Reading a minibinder interface one edit at a time

The target is a bacterial TonB C-terminal domain-containing protein, possibly a single domain of it.

Target sequence: MREHFTYIRDRIMNNISYPQTARKMGWSGKVTISFVICENGDAEDIKIIQSSGFGILDRSAVETVKKVLPFPEPPLRAEIVIPVVYRLN

Starting binder: SMAGLVAAFLLLAPGLPPDKRKDLLQLFKAIMAELKEGMEAVKKKKGLSKKEKEKEMEKEKEMFKKNMRFLISEAKS

Folding the sequences together gives this model.
Amino acid sequence: MREHFTYIRDRIMNNISYPQTARKMGWSGKVTISFVICENGDAEDIKIIQSSGFGILDRSAVETVKKVLPFPEPPLRAEIVIPVVYRLN
Amino acid sequence: SMAGLVAAFLLLAPGLPPDKRKDLLQLFKAIMAELKEGMEAVKKKKGLSKKEKEKEMEKEKEMFKKNMRFLISEAKS
């Protein structure tokens, strides 16, 4: 279970891209998202628990979750809560 | 004022080089979209008093002004 969470987090973070408009404006922040990973690897109930304050960043985080589906099948259906950080260097 | 900052940018835009004008107009559109989305999000929040909603709206407006001042600075640089 811990290895599954780590893999899911890493897959999301490895596929995140900083929207160029947000980078140009200097918009940064943290999006906390939740979703239920199903036994078939799909995600359900994708929600933003805490907004970054910028819709463009929030949407980017949600789209990244959808892009990396399906996840490897978990042993049990589980709720995943993951912070996605958009940081400028 | 918000309207004053928009007017200031729109007065500068025609005199910009074409590539810079295109880039800054894209940023302007993004700033306007973020204001609209932020204000809509405040309106949809539940459990806020009238005063709390006013404070949240003020935060959105101040962020808009900050973003517009950045845009104007880019137009002048």

Every structure and outcome here is a computed prediction, and none comes from a lab measurement.

In the first trial, when F70→R is introduced into the binder, the complex is predicted to be far weaker. F70, on the binder's third helix, rests against target M25, and with arginine there the binder has no reliable placement. A charged group is probably a poor substitute for an aromatic ring beside a greasy methionine. The starting design remains the incumbent.

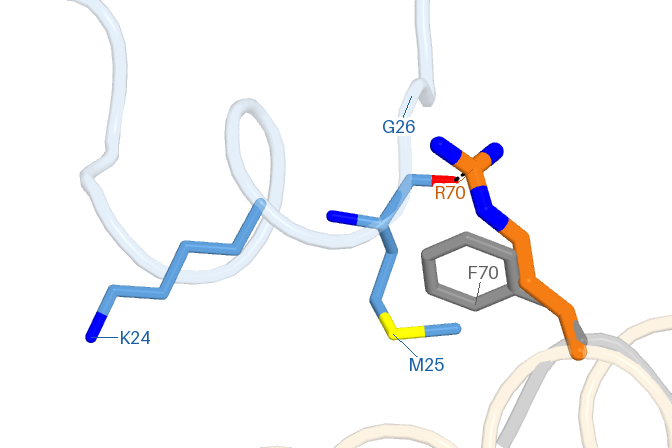
F70→R near target K24, M25 and G26, with the old side chain gray, the new one orange and target residues blue. In every panel, a dashed line is a polar contact in that particular model; the text goes by what most predictions agree on, which may be fewer bonds.

Applied to the incumbent, A30→H strongly disfavors predicted binding. A30, on the binder's second helix, lies against target W27, and the histidine variant yields no trustworthy complex. The likely trouble is a ring crowding a space that suits a methyl group. The edit is dropped.

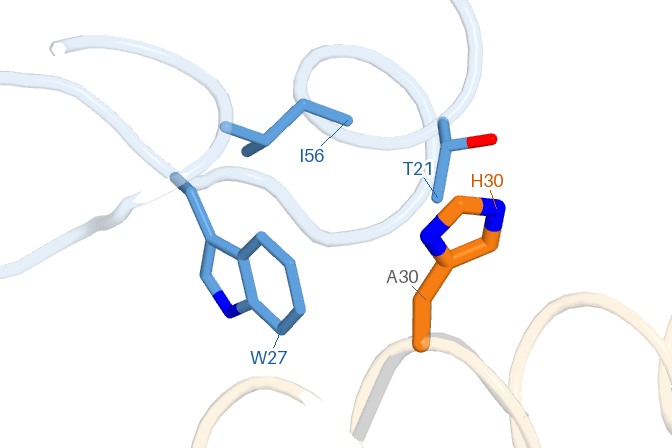
A30→H, overlaid on the incumbent's pose, with target T21, W27 and I56.

Should the binder carry M63→K, its affinity is expected to rise. The third-helix methionine touches target F54. Lysine keeps that contact and adds a hydrogen bond to the backbone of target G53, in the same loop. It seems to suit both needs, with a hydrocarbon stem for the ring and an amine for the backbone carbonyl. K63 joins the incumbent.

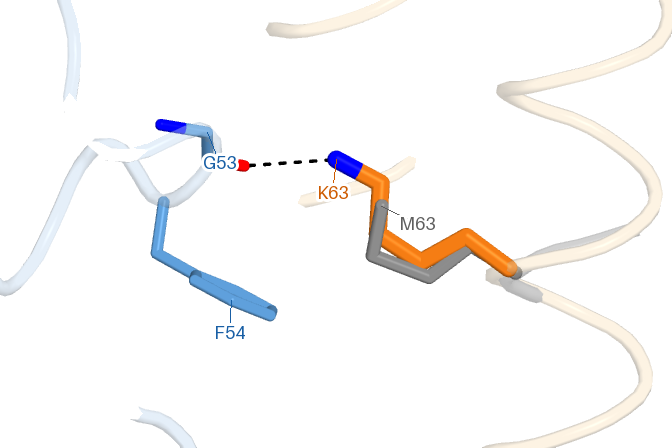
M63→K with target G53 and F54.

The next trial repeats F70→R with K63 in place, and the predicted call is much worse. Again the phenylalanine's contact with target M25 gives way to an uncertain placement, so the new hydrogen bond apparently cannot compensate. F70 stays.

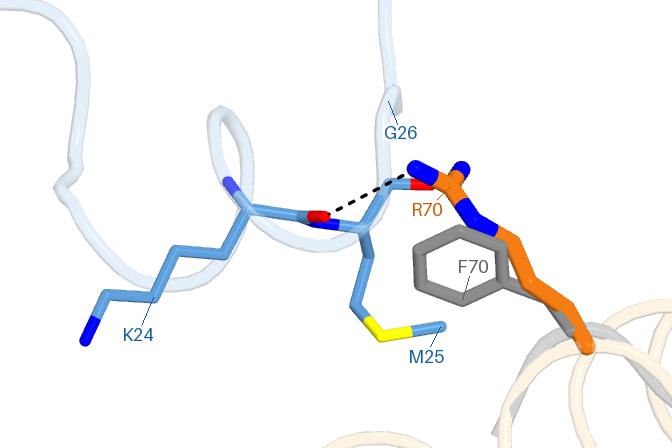
F70→R with target K24, M25 and G26.

Taken together, Q26→H and L27→T appear to disfavor binding heavily in the model. On the second helix, Q26 only grazes target T21, while L27 nestles against T21, K24 and M25 of a target helix. The variant has no dependable pose. Trading leucine for a shorter, more polar residue is the natural suspect, but the effects cannot be separated. Neither edit is kept.

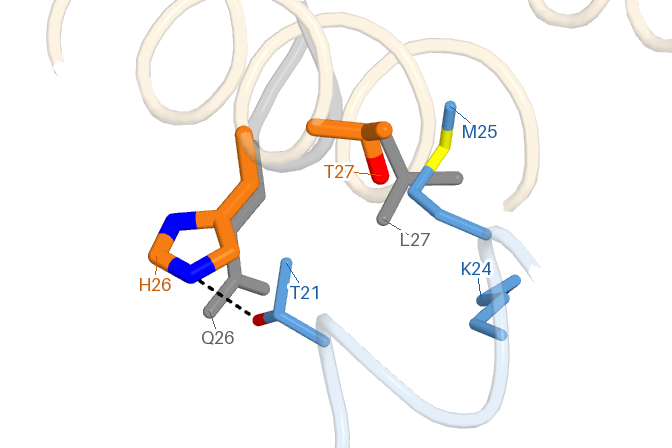
L27→T and Q26→H with target T21, K24 and M25.

When E37→D and N67→F are introduced, the modelled complex is weaker. At binder position 37, on the second helix, the shorter acid preserves the salt bridge to target R59. On the third helix, N67 touches target M25 and W27 and hydrogen-bonds to W27. Phenylalanine touches both and reaches target F54, but cannot make that bond, and binder K63 loses its own contact with F54. Those losses may outweigh the extra nonpolar surface, though D37 could contribute too. The incumbent stands.

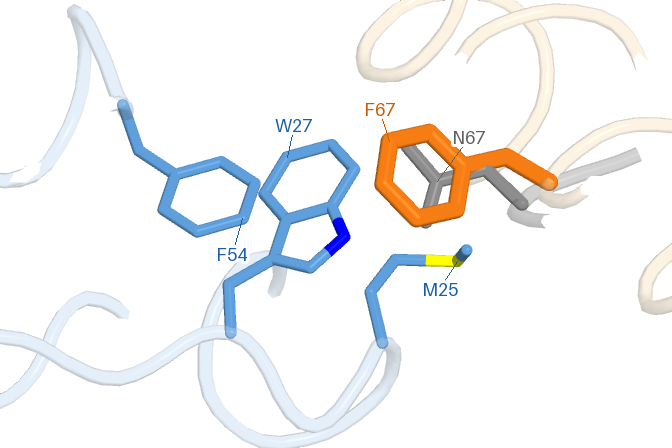
N67→F with target M25, W27 and F54.

Applied to the incumbent, E34→I sharply disfavors computed binding. This second-helix glutamate lies against target W27 and F54 and hydrogen-bonds to the backbone of G55 and I56, where a target helix begins. With isoleucine, no convincing complex emerges. Backbone NH groups at the start of a helix welcome a carboxylate, and a hydrocarbon presumably leaves them unsatisfied. E34 is retained.

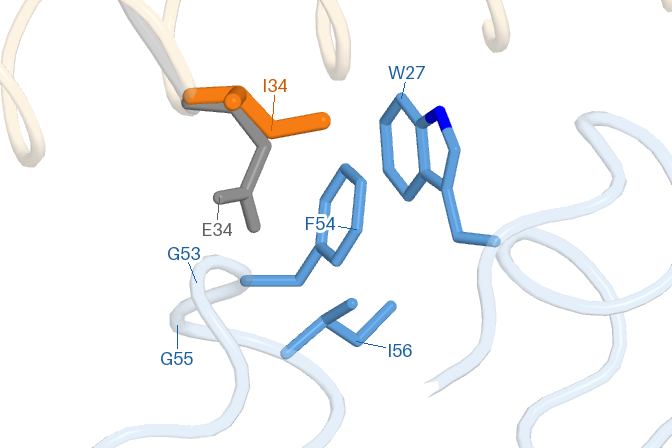
E34→I, overlaid on the incumbent's pose, with target W27, G53, F54, G55 and I56.

Should the binder carry L27→I and F70→L, its predicted affinity falls steeply. Both original residues meet target M25, with L27 also touching T21 and K24, and the variant cannot be placed with confidence. Both replacements are hydrophobic, which suggests that shape matters as well as greasiness at one or both positions. The pair is discarded.

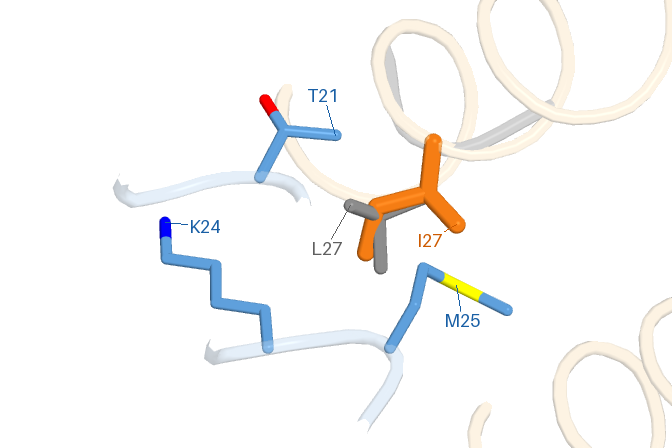
L27→I, overlaid on the incumbent's pose, with target T21, K24 and M25.

For I31→R, the predicted call is far worse. I31 sits on the binder's second helix against target M25 and W27, and the arginine variant finds no credible binding mode. Pushing a long, charged side chain into that nonpolar patch is probably costly. I31 stays.

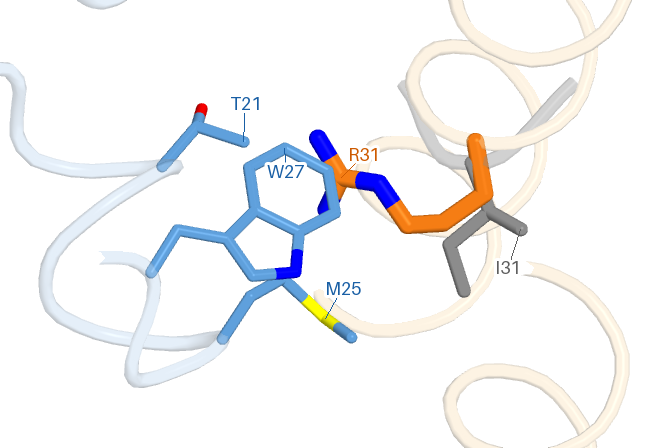
I31→R, overlaid on the incumbent's pose, with target T21, M25 and W27.

Taken on its own, D23→E appears to favor binding in the prediction. The aspartate, on the binder's second helix, makes no consistent contact with the target. Glutamate leans against target K24 and forms a salt bridge with it. The charge is unchanged, so the gain probably comes from the reach of one more methylene. The incumbent now carries E23 and K63.

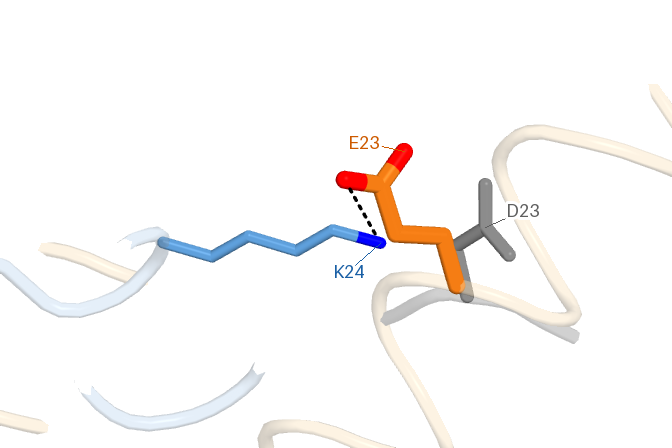
D23→E with target K24.

When F70→R is introduced into this updated design, the computed complex is much weaker. This time there is a pose to inspect: arginine touches target M25, as phenylalanine does, and also hydrogen-bonds to its backbone. The contacts alone do not explain the drop, although the ring may simply fit the methionine better. F70 is kept.

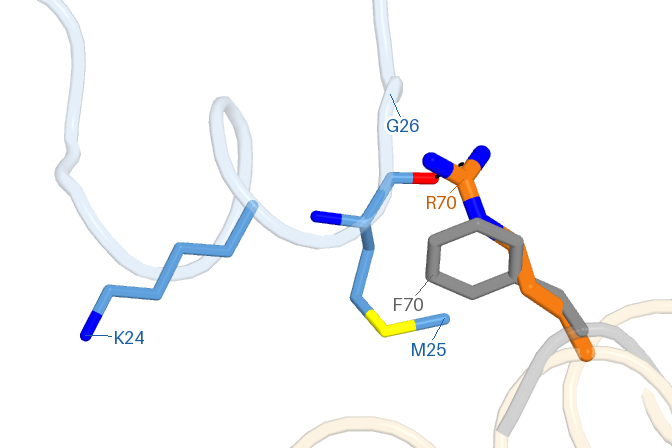
F70→R with target K24, M25 and G26.

Applied to the incumbent, L27→D is predicted to disfavor binding strongly. Leucine covers target T21, K24 and M25. Aspartate still touches T21 and M25, hydrogen-bonds to T21 and forms a salt bridge with K24, while binder K63 loses its bond to the target G53 backbone. The new polar contacts likely fail to repay the loss of leucine's snug nonpolar fit, a reading that also suits the threonine and isoleucine variants. The edit is set aside.

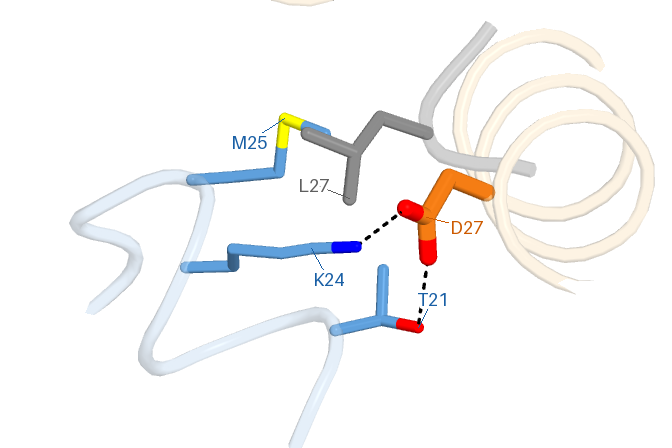
L27→D with target T21, K24 and M25.

Should the binder carry E34→P and E37→K, its affinity is expected to plunge. No reliable complex is modelled. Proline lacks the carboxylate that E34 offers the target backbone at G55 and I56, and may distort the binder's helix. Lysine puts a positive charge where E37 pairs with target R59. Either could be damaging, and both glutamates remain.

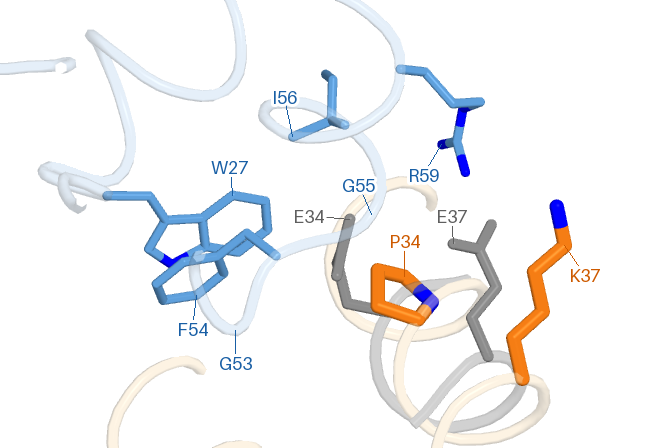
E34→P and E37→K, overlaid on the incumbent's pose, with target W27, G53, F54, G55, I56 and R59.

For K36→S with N67→S, the predicted call is better. Binder position 36, on the second helix, makes no lasting target contact as either residue. At 67, serine gives up asparagine's packing against target M25 and W27 but keeps the hydrogen bond to W27. A smaller partner for that bond may fit more comfortably, though the contacts show no obvious gain and neither edit is tested alone. Both enter the incumbent.

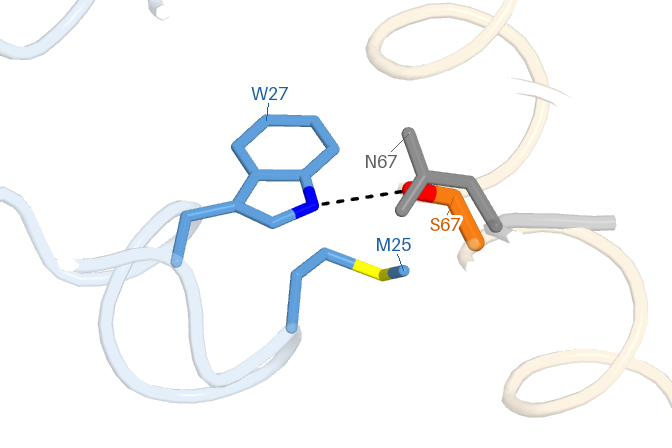
N67→S with target M25 and W27.

Taken on its own, A41→K appears roughly binding-neutral in the model. The second-helix alanine has no regular contact with the target, whereas lysine forms a salt bridge with target D58. Perhaps this pair is exposed enough that its attraction only just offsets giving up water and flexibility. The incumbent keeps A41.

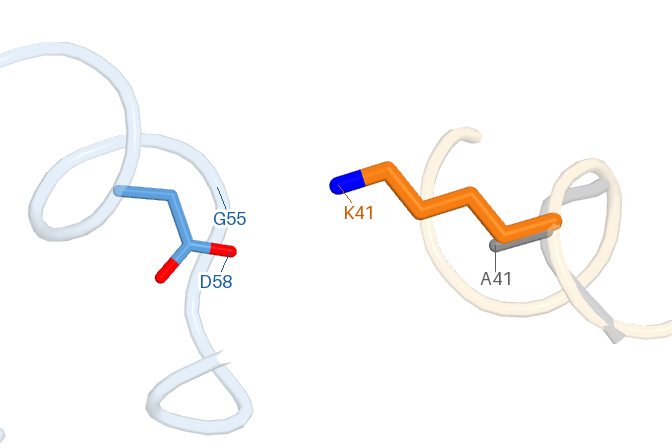
A41→K with target G55 and D58.

When E23→K and S67→F are introduced, the complex is predicted to be far weaker. Lysine at binder position 23 loses the salt bridge to target K24 and makes no steady contact in its place. Phenylalanine at 67 trades the hydrogen bond to target W27 for packing against M25, W27 and F54. Binder F64 also comes to touch F54, while binder L27 and F70 both lose contact with target K24. The bulky ring may be shifting the interface, but the charge reversal could matter as much. Neither edit is carried forward.

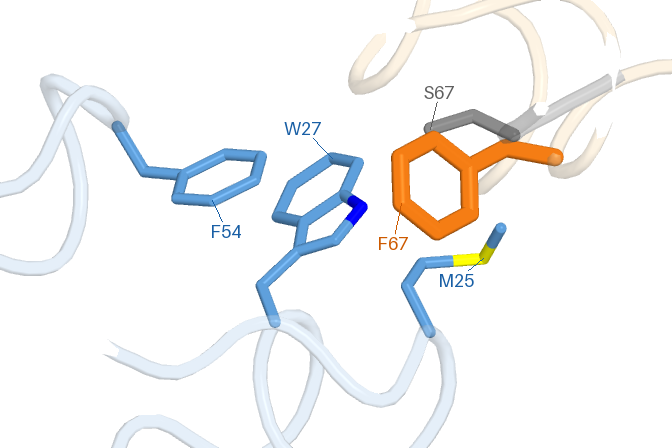
S67→F with target M25, W27 and F54.

The best design overall carries D23→E, K36→S, M63→K and N67→S. It is predicted to bind far better than the starting design, with a confidently modelled interface.

Final binder: SMAGLVAAFLLLAPGLPPDKRKELLQLFKAIMAELSEGMEAVKKKKGLSKKEKEKEMEKEKEKFKKSMRFLISEAKS

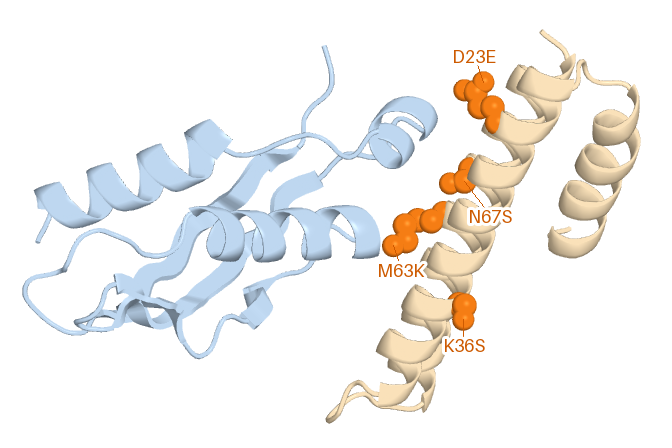
The whole final complex, with the target pale blue, the binder pale orange and the side chains that differ from the start as orange spheres.

The predictions favor a binder that covers the target's T21, K24, M25 and W27 with well-fitted nonpolar side chains: leucine at binder position 27, isoleucine at 31 and phenylalanine at 70, with a small alanine at 30. Around these, they favor polar groups with the right reach. Binder E34 meets the target backbone at G55 and I56 while lying against W27 and F54. Binder E23 and E37 pair with target K24 and R59. Binder K63 touches target F54 and bonds to the G53 backbone, and a small polar residue such as serine at 67 supplies the hydrogen bond to target W27.

The predictions argue against charge at binder positions 27, 31 and 70, bulk at 30, and removing the carboxylate at 34. Phenylalanine at 67, lysine at 23 or 37, and different hydrophobic shapes at 27 and 70 also look unfavorable, although each is seen only in paired edits. Extra hydrogen bonds and salt bridges are most promising where they leave the nonpolar fit intact, and even there a predicted gain is not assured.